The target was a DUF4276 family protein from Chlorobiales.

Target sequence: MRRKRLFIWVEGHDDILFFNKIIRPIFRRRYDVVEVRQYAQMKKHKLEKLLLSLEELQADCLVVADIDFHPCVTSKKQYLSYRFPSVPPEKFVVVIQEIESWYLAGLTANRSKTLGVAPVRSTNQITKEIFIELKPRNHTKLGFMLEILKRYSIHTATQRNGSFKYFMNKHLLWSKDDHVTAG

Starting minibinder sequence: DEDARLVAEAEKAIDAGDAKRLFELAVKIKDEKEIKKVHKRMLEVGWKRDPNFANSEDGELRWVPPQ

This is the structural model for those sequences.
């Protein structure tokens, strides 16, 4: 029986922490191997070569990127398709606005108060700069991120960030609710 | 070249508040530097993210022009 493998390619270290702690365990329900790999420091041709070899192994992949300064998700995905032509478009995951938005989205109102953070109803507008402004003074950025991950609520996050809600609905929530698990 | 022409058209759409035209043009721009110009113009003119984005089922980022 062939092992089911998933590679999740992310931009940076903060993405690695988030995906390893929050997302990887959910995918492990359907995949024998789930690896979160960083692409930000890889040369384009090297990354493309790796992505092609994963296709030969029949491994699944996701490529995660921030919206950056693109006016819409479709524009970002078209740009990613130009850069990574071997990746099917449905495998691109666009974060709005940055991974920090997904971090804060999972922090409930009660946990926000416990950490000394003003609660937010929506993180769709949260930038890394606003994240730093919201961070408690007694934590480093990394320390604050780790505290969020310890008490992260996926349910809350789907209510507070639209790109996270879309990601969960498209890639994860169906496997939890309705599908018979084939062995 | 083509990206510069597309940016000029996108800036006209931004100034006119024409979201449909803006997004049709934006998907054709390939150079990140040129896309950044479009984004800066949107912010300067006062475009804002649609407050209803969180309920979007199609996953698209929606912006609204200033009033």
């Amino acid at each position: 029986m062939r092992r089911k493998r998933l590679f999740i390619w992310v931009e940076g270290h903060d993405d690695i922490l988030f995906f390893n702690k929050i997302i990887r365990p959910i995918f492990r329900r359907r995949y024998d191997v789930v690896e979160v790999r960083q692409y930000a420091q890889m040369k384009k041709h090297k990354l493309e070569k790796l992505l092609l070899s994963l296709e030969e192994l029949q491994a699944d992949c996701l490529v995660v990127a921030d919206i950056d300064f693109h006016p819409c998700v479709t524009s970002k995905k078209q740009y990613l398709s130009y850069r990574f032509p071997s990746v099917p478009p449905e495998k691109f995951v666009v974060v709005i606005q940055e991974i920090e938005s997904w971090y804060l989205a999972g922090l409930t109102a009660n946990r926000s108060k416990t950490l000394g953070v003003a609660p937010v109803r929506s993180t769709n507008q949260i930038t890394k700069e606003i994240f730093i402004e919201l961070k408690p003074r007694n934590h480093t950025k990394l320390g604050f991120m780790l505290e969020i991950l310890k008490r992260y609520s996926i349910h809350t996050a789907t209510q507070r960030n639209g790109s996270f809600k879309y990601f969960m609905n498209k890639h994860l929530l169906w496997s939890k609710d309705d599908h018979v698990t084939a062995g | 070249d083509e990206d510069a022409r597309l940016v000029a058209e996108a800036e006209k759409a931004i100034d006119a508040g024409d979201a449909k035209r803006l997004f049709e043009l934006a998907v054709k721009i390939k150079d990140e530097k040129e896309i950044k110009k479009v984004h800066k113009r949107m912010l300067e003119v006062g475009w804002k993210r649609d407050p209803n984005f969180a309920n979007s089922e199609d996953g698209e980022l929606r912006w609204v022009p200033p009033q």

All structures and binding outcomes described here were predicted computationally rather than measured.

The first round combined the binder substitutions Val27→Ile, Ile35→Val and Glu60→Met. On the target, Val27 had touched Thr74 and Ser75, Ile35 had touched Phe69 and His70, and Glu60 had hydrogen-bonded to Val73 and Thr74. Predicted binding by the variant trailed that of the starting design, which remained the reference, the best design so far. No reliable pose emerged, possibly because methionine could not reproduce the glutamate's hydrogen bonds.

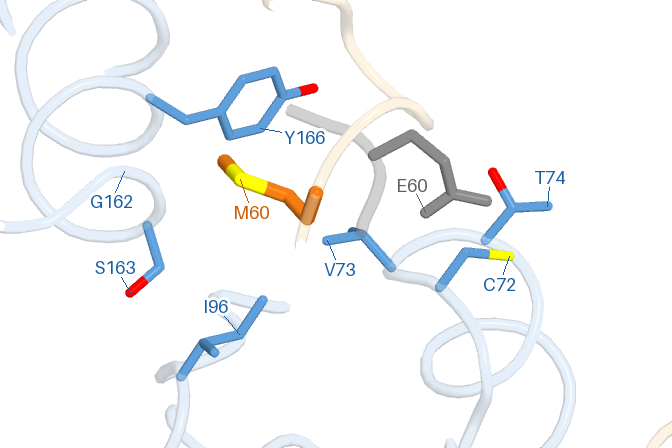
Glu60→Met, with the old side chain in gray, the new in orange, and target residues including Cys72, Val73 and Thr74 in blue. Here and below, any dashes link polar atoms that lie close in one sampled model; only those that persist from model to model count as bonds in the text.

Round two paired Glu60→Thr with Glu32→Met, replacing a third-helix glutamate that lay against target Tyr79 and near the like-charged Asp68. When both were introduced, the modelled complex was far weaker. The binder could not be placed with confidence, so any benefit from relieving charge repulsion was apparently outweighed.

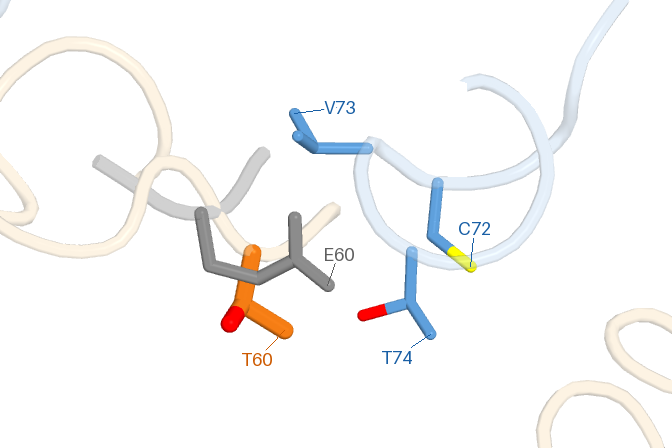
Glu60→Thr beside target Cys72, Val73 and Thr74.

Round three introduced Met42→Glu and Leu61→Phe. Met42 had rested on target Pro71, and Leu61 on target Ile67, Cys72 and Ile96. Placed in the reference, the pair shifted predicted binding unfavorably. Glu42 scarcely reached Pro71, while Phe61 retained only Ile96 among its packing partners and gained a backbone hydrogen bond with target Val73. Lost nonpolar packing may have outweighed new contacts from binder Arg49 and Trp63.

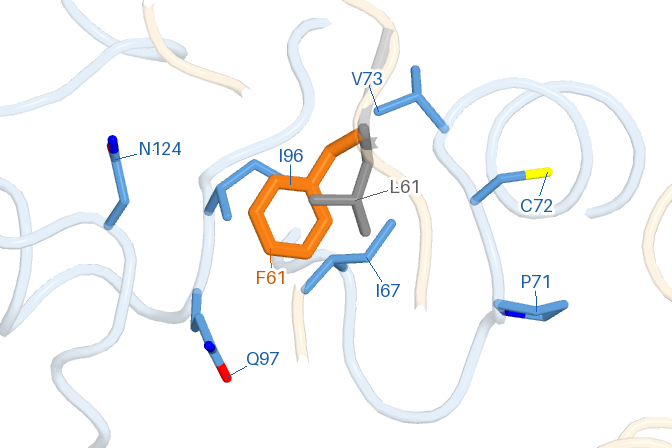
Leu61→Phe among target Ile67, Cys72, Val73 and Ile96.

Round four tested Ile35→Ala, beside target Phe69 and His70, and Glu60→Tyr, beside target Val73 and Thr74. With these substitutions, computed binding weakened greatly. No dependable pose was found; alanine presumably offered too little packing surface, or tyrosine suited the glutamate's site poorly.

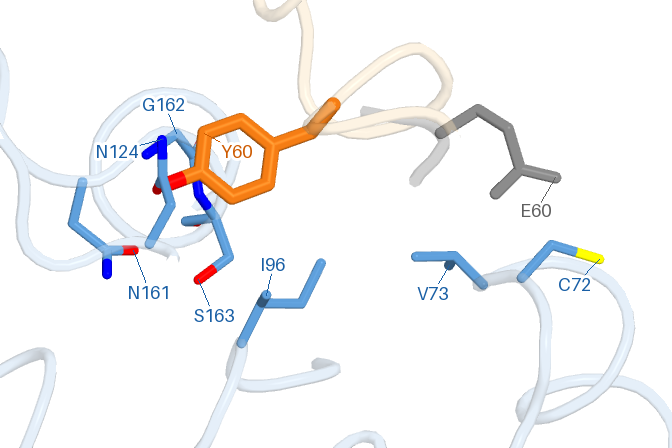
Glu60→Tyr overlaid on the reference pose, near target Cys72, Val73 and Ile96.

Round five combined Glu32→Ala, His39→Glu and Asp58→Ser. The original residues had respectively touched target Tyr79, Phe69 and, marginally, Tyr166. The variant's predicted binding fell far behind that of the reference. Its placement was uncertain, although a carboxylate would plausibly cover Phe69 less well than a histidine ring.

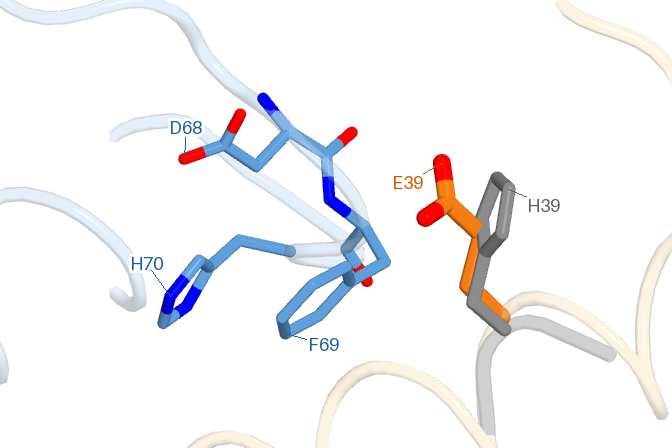
His39→Glu overlaid on the reference pose, near target Asp68, Phe69 and His70.

Round six made two loop substitutions, Lys30→Val and Phe53→Tyr. Lys30 had contacted target Tyr82, and Phe53 target Ile96, Asn124 and Gly162. When they were introduced, the modelled complex was tighter, and the variant became the reference. The binder shifted, with Val30 still on Tyr82. Tyr53 lay against target Cys72, Val73 and Ile96 and hydrogen-bonded to the Val73 backbone, while binder Asn55 reached target Val73 and Ser163. The added hydroxyl may have anchored this arrangement, although neither substitution was tested alone.

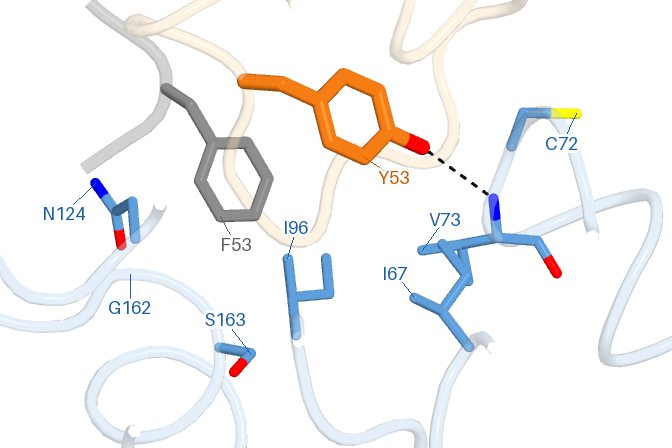
Phe53→Tyr among target Cys72, Val73, Ile96 and Asn124.

Round seven joined the reversions Val30→Lys and Tyr53→Phe to Arg62→Tyr. Binder Arg62 had touched target Ile67 and hydrogen-bonded to Gln97 and the backbones of Asp68, His70 and Pro71. In the reference, these substitutions shifted predicted binding sharply for the worse. The pose moved again, leaving Lys30 grazing target Tyr79, and Phe53 and Tyr62 against only target Ile96. The lost hydrogen bonds probably contributed.

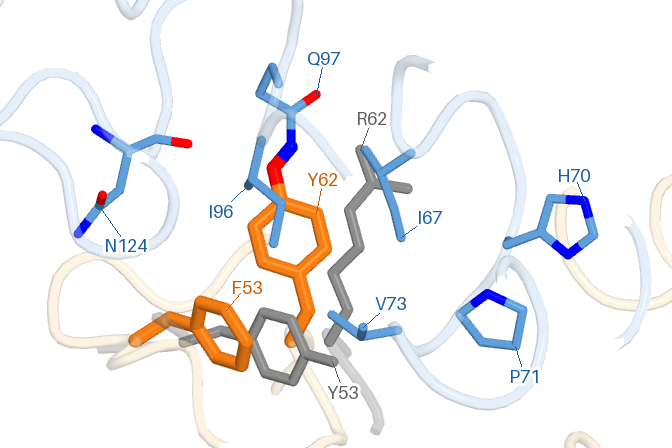
Arg62→Tyr and Tyr53→Phe near target His70, Pro71, Val73, Ile96 and Gln97.

Round eight introduced Val7→Ala, at a first-helix position without stable target contact, and Asp50→Asn, at a loop position whose backbone hydrogen-bonded to target Gln125. With this pair, computed binding improved, and both were carried forward. Ala7 remained uninvolved, Asn50 kept the bond, and binder Asn55 lost its contact with target Val73. The contacts did not explain the gain.

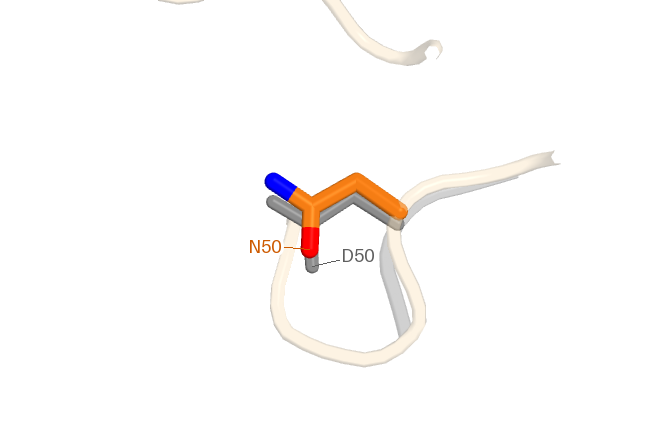
Asp50→Asn, with no target residue close enough to be drawn.

Round nine combined Ala26→Ser, Lys36→Pro and His39→Tyr. Ala26 had brushed target Pro71 and Ser75, and the other two had rested on target Phe69. Predicted binding by this variant lagged far behind that of the reference. Ser26 contacted Pro71 and made a backbone hydrogen bond to Ser75, and both Pro36 and Tyr39 still met Phe69, although binder Glu32 no longer did. Proline, which lacks a backbone amide hydrogen, may have destabilized the third helix.

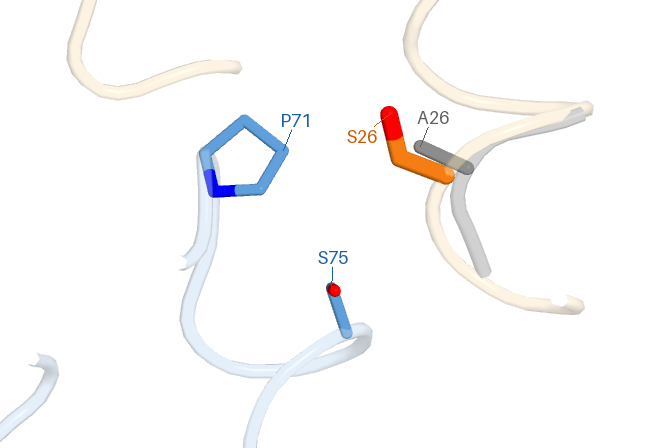
Ala26→Ser beside target Pro71 and Ser75.

Round ten tested Ile35→Val, Pro51→Ala and Tyr53→His. Ile35 had contacted target Phe69 and His70, Pro51 had grazed target Gln125, and Tyr53 had bonded to target Val73. When all three were introduced, the modelled complex was much weaker. No trustworthy pose remained, perhaps because valine and histidine were too short to preserve the earlier contacts.

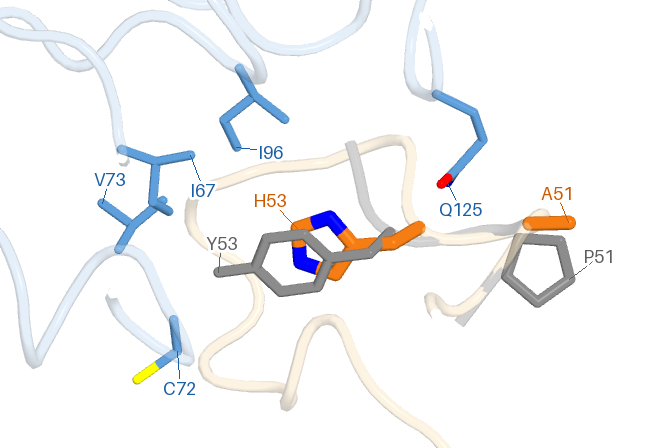
Tyr53→His and Pro51→Ala near target Cys72, Val73, Ile96 and Gln125.

Round eleven paired Glu32→Met with Arg49→Ser. Glu32 had lain against target Phe69 and Tyr79, while Arg49 had lightly touched target Gln97, Gln125 and Thr127. Placed in the reference, the pair moved predicted binding in an unfavorable direction. Met32 added contact with target His70, and Ser49 only brushed Gln125. Extra packing apparently did not compensate for removing two charged side chains.

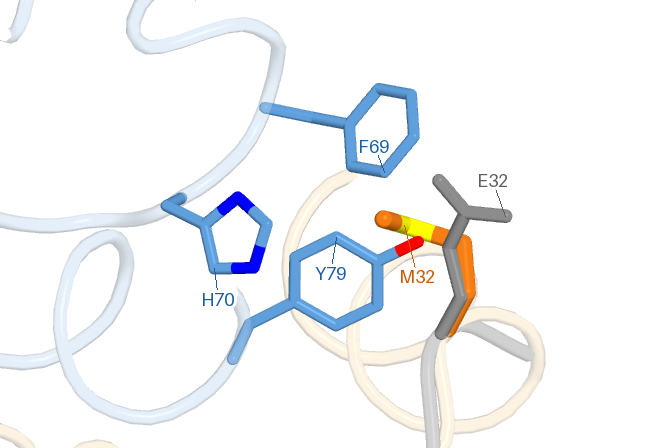
Glu32→Met beside target Phe69, His70 and Tyr79.

Round twelve introduced Glu57→Arg and Leu61→Phe. Glu57 had formed a salt bridge with target Lys77 and a hydrogen bond with target Tyr166, and Leu61 had rested on target Pro71. With these substitutions, computed binding weakened markedly. Phe61 stayed on Pro71, but Arg57 lost both polar interactions. Charge reversal near a lysine was a likely contributor.

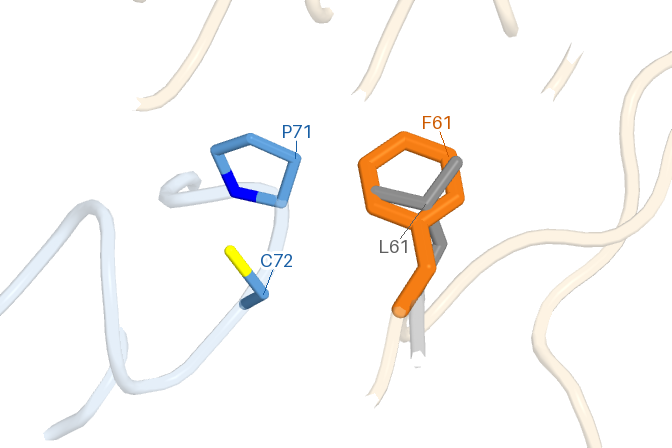
Leu61→Phe beside target Pro71 and Cys72.

Round thirteen combined Glu32→Gln, Met42→Asn and Arg62→His. Glu32 had contacted target Phe69 and Tyr79, Met42 had grazed target Pro71, and Arg62 had held its hydrogen-bond network. The variant's predicted binding fell far short of that of the reference. Gln32 kept only Tyr79, and Asn42 made no lasting contact. His62 preserved the packing and the backbone bond to Pro71 but lost the bonds to target Asp68, His70 and Gln97, probably for want of arginine's reach and multiple donors.

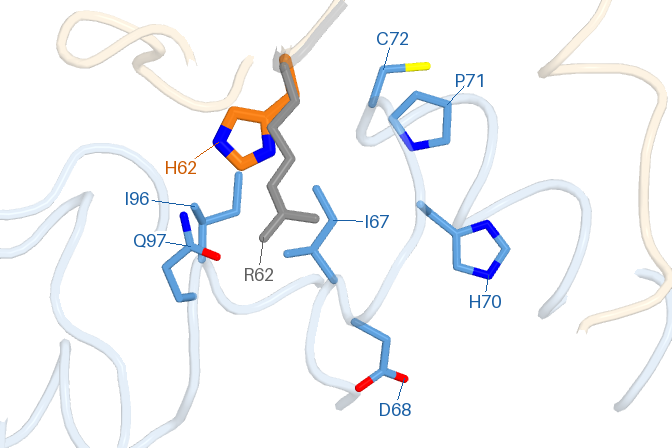
Arg62→His among target Ile67, Asp68, His70, Pro71 and Gln97.

Round fourteen tested Ile35→Tyr, against target Phe69 and His70, and Met42→Phe, at the edge of target Pro71. When both were introduced, the modelled complex was weaker. Tyr35 contacted target His70, Pro71 and Tyr79 and hydrogen-bonded to Ser75, while Phe42 settled on Pro71. Binder positions 32 and 35 both lost Phe69, however, suggesting that covering this ring mattered more than the added contacts.

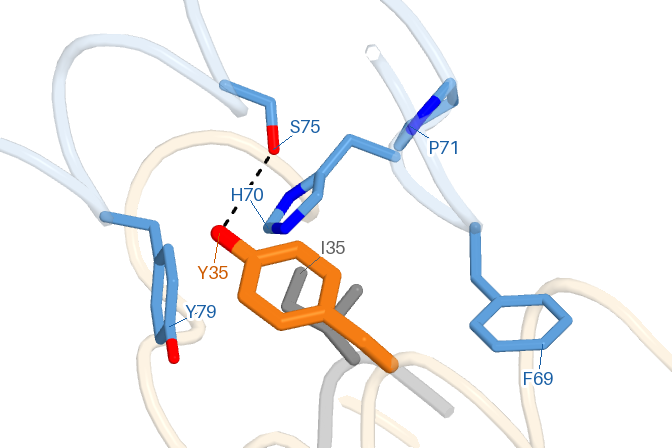
Ile35→Tyr among target Phe69, His70, Pro71, Ser75 and Tyr79.

Round fifteen made three third-helix substitutions, Lys36→Phe, Val38→Ile and Met42→Leu. Lys36 had rested on target Phe69, Val38 had lacked stable contact, and Met42 had grazed target Pro71. Placed in the reference, they shifted predicted binding favorably and were retained. Of the three, only Phe36 steadily touched the target, again at Phe69. Binder Glu32 gained a hydrogen bond to target His70 despite nearing Asp68, and binder Leu61 reached target Cys72. Aromatic pairing or better packing within the binder may have helped, but their contributions were not separated.

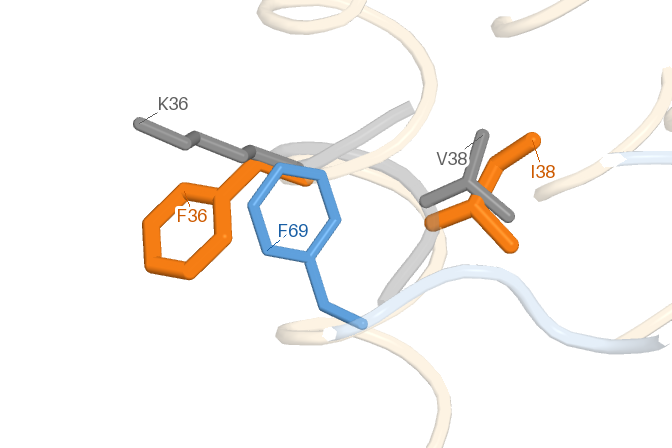
Lys36→Phe and Val38→Ile, shown with target Phe69.

Round sixteen paired Glu32→Ala with Leu61→Pro. Glu32 had touched target Phe69 and hydrogen-bonded to His70 and Tyr79, and Leu61 had covered target Pro71 and Cys72. With this pair, computed binding weakened severely. Ala32 merely packed against Tyr79, Pro61 had no stable contact, and binder Arg62 lost its backbone bond to Pro71. Alanine could not supply the glutamate's hydrogen bonds, and proline may have distorted the loop.

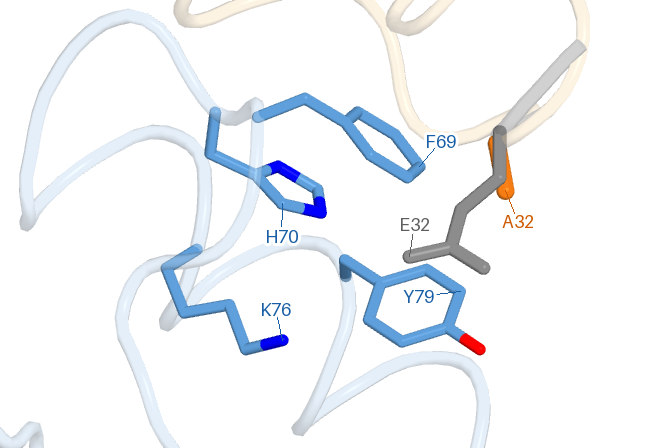
Glu32→Ala near target Phe69, His70 and Tyr79.

The best design overall came from round fifteen and was predicted to bind far better than the start. It carried Val7→Ala, Lys30→Val, Lys36→Phe, Val38→Ile, Met42→Leu, Asp50→Asn and Phe53→Tyr.

Final sequence: DEDARLAAEAEKAIDAGDAKRLFELAVKIVDEKEIFKIHKRLLEVGWKRNPNYANSEDGELRWVPPQ

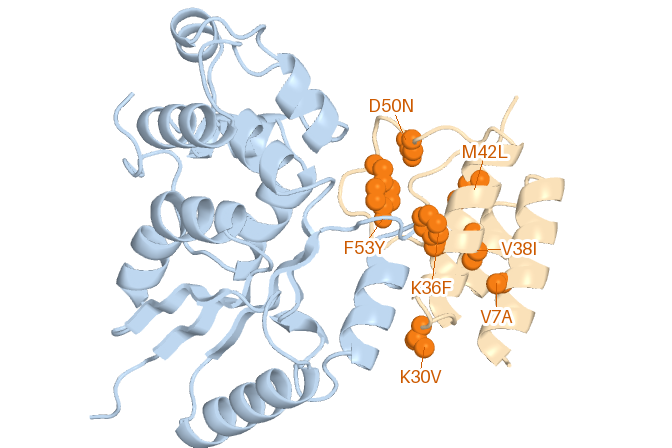
The final complex, with the target in pale blue, the binder in pale orange, and side chains differing from the start as orange spheres.

Because substitutions were always grouped, preferences at single positions remained inferences. The predictions favored a binder that engaged the target's Ile67–Thr74 stretch through both packing and hydrogen bonds. Target Phe69 was best covered by aliphatic Ile35 and the rings of Phe36 and His39, with binder Glu32 bonding to target His70 and Tyr79. Nonpolar binder residues Phe23, Val27 and Val30 covered target Cys72, Thr74 and Tyr82. In the binder's long loop, the predictions favored tyrosine at 53 and arginine at 62 for bonding to the target backbone, leucine at 61 for packing, and an acid at 57. They disfavored variants with proline at 36 or 61, smaller or aromatic residues at 35, charge reversal at 57, or replacement of Glu32 or Arg62, as well as replacement of Glu60, which was tested only in the starting design.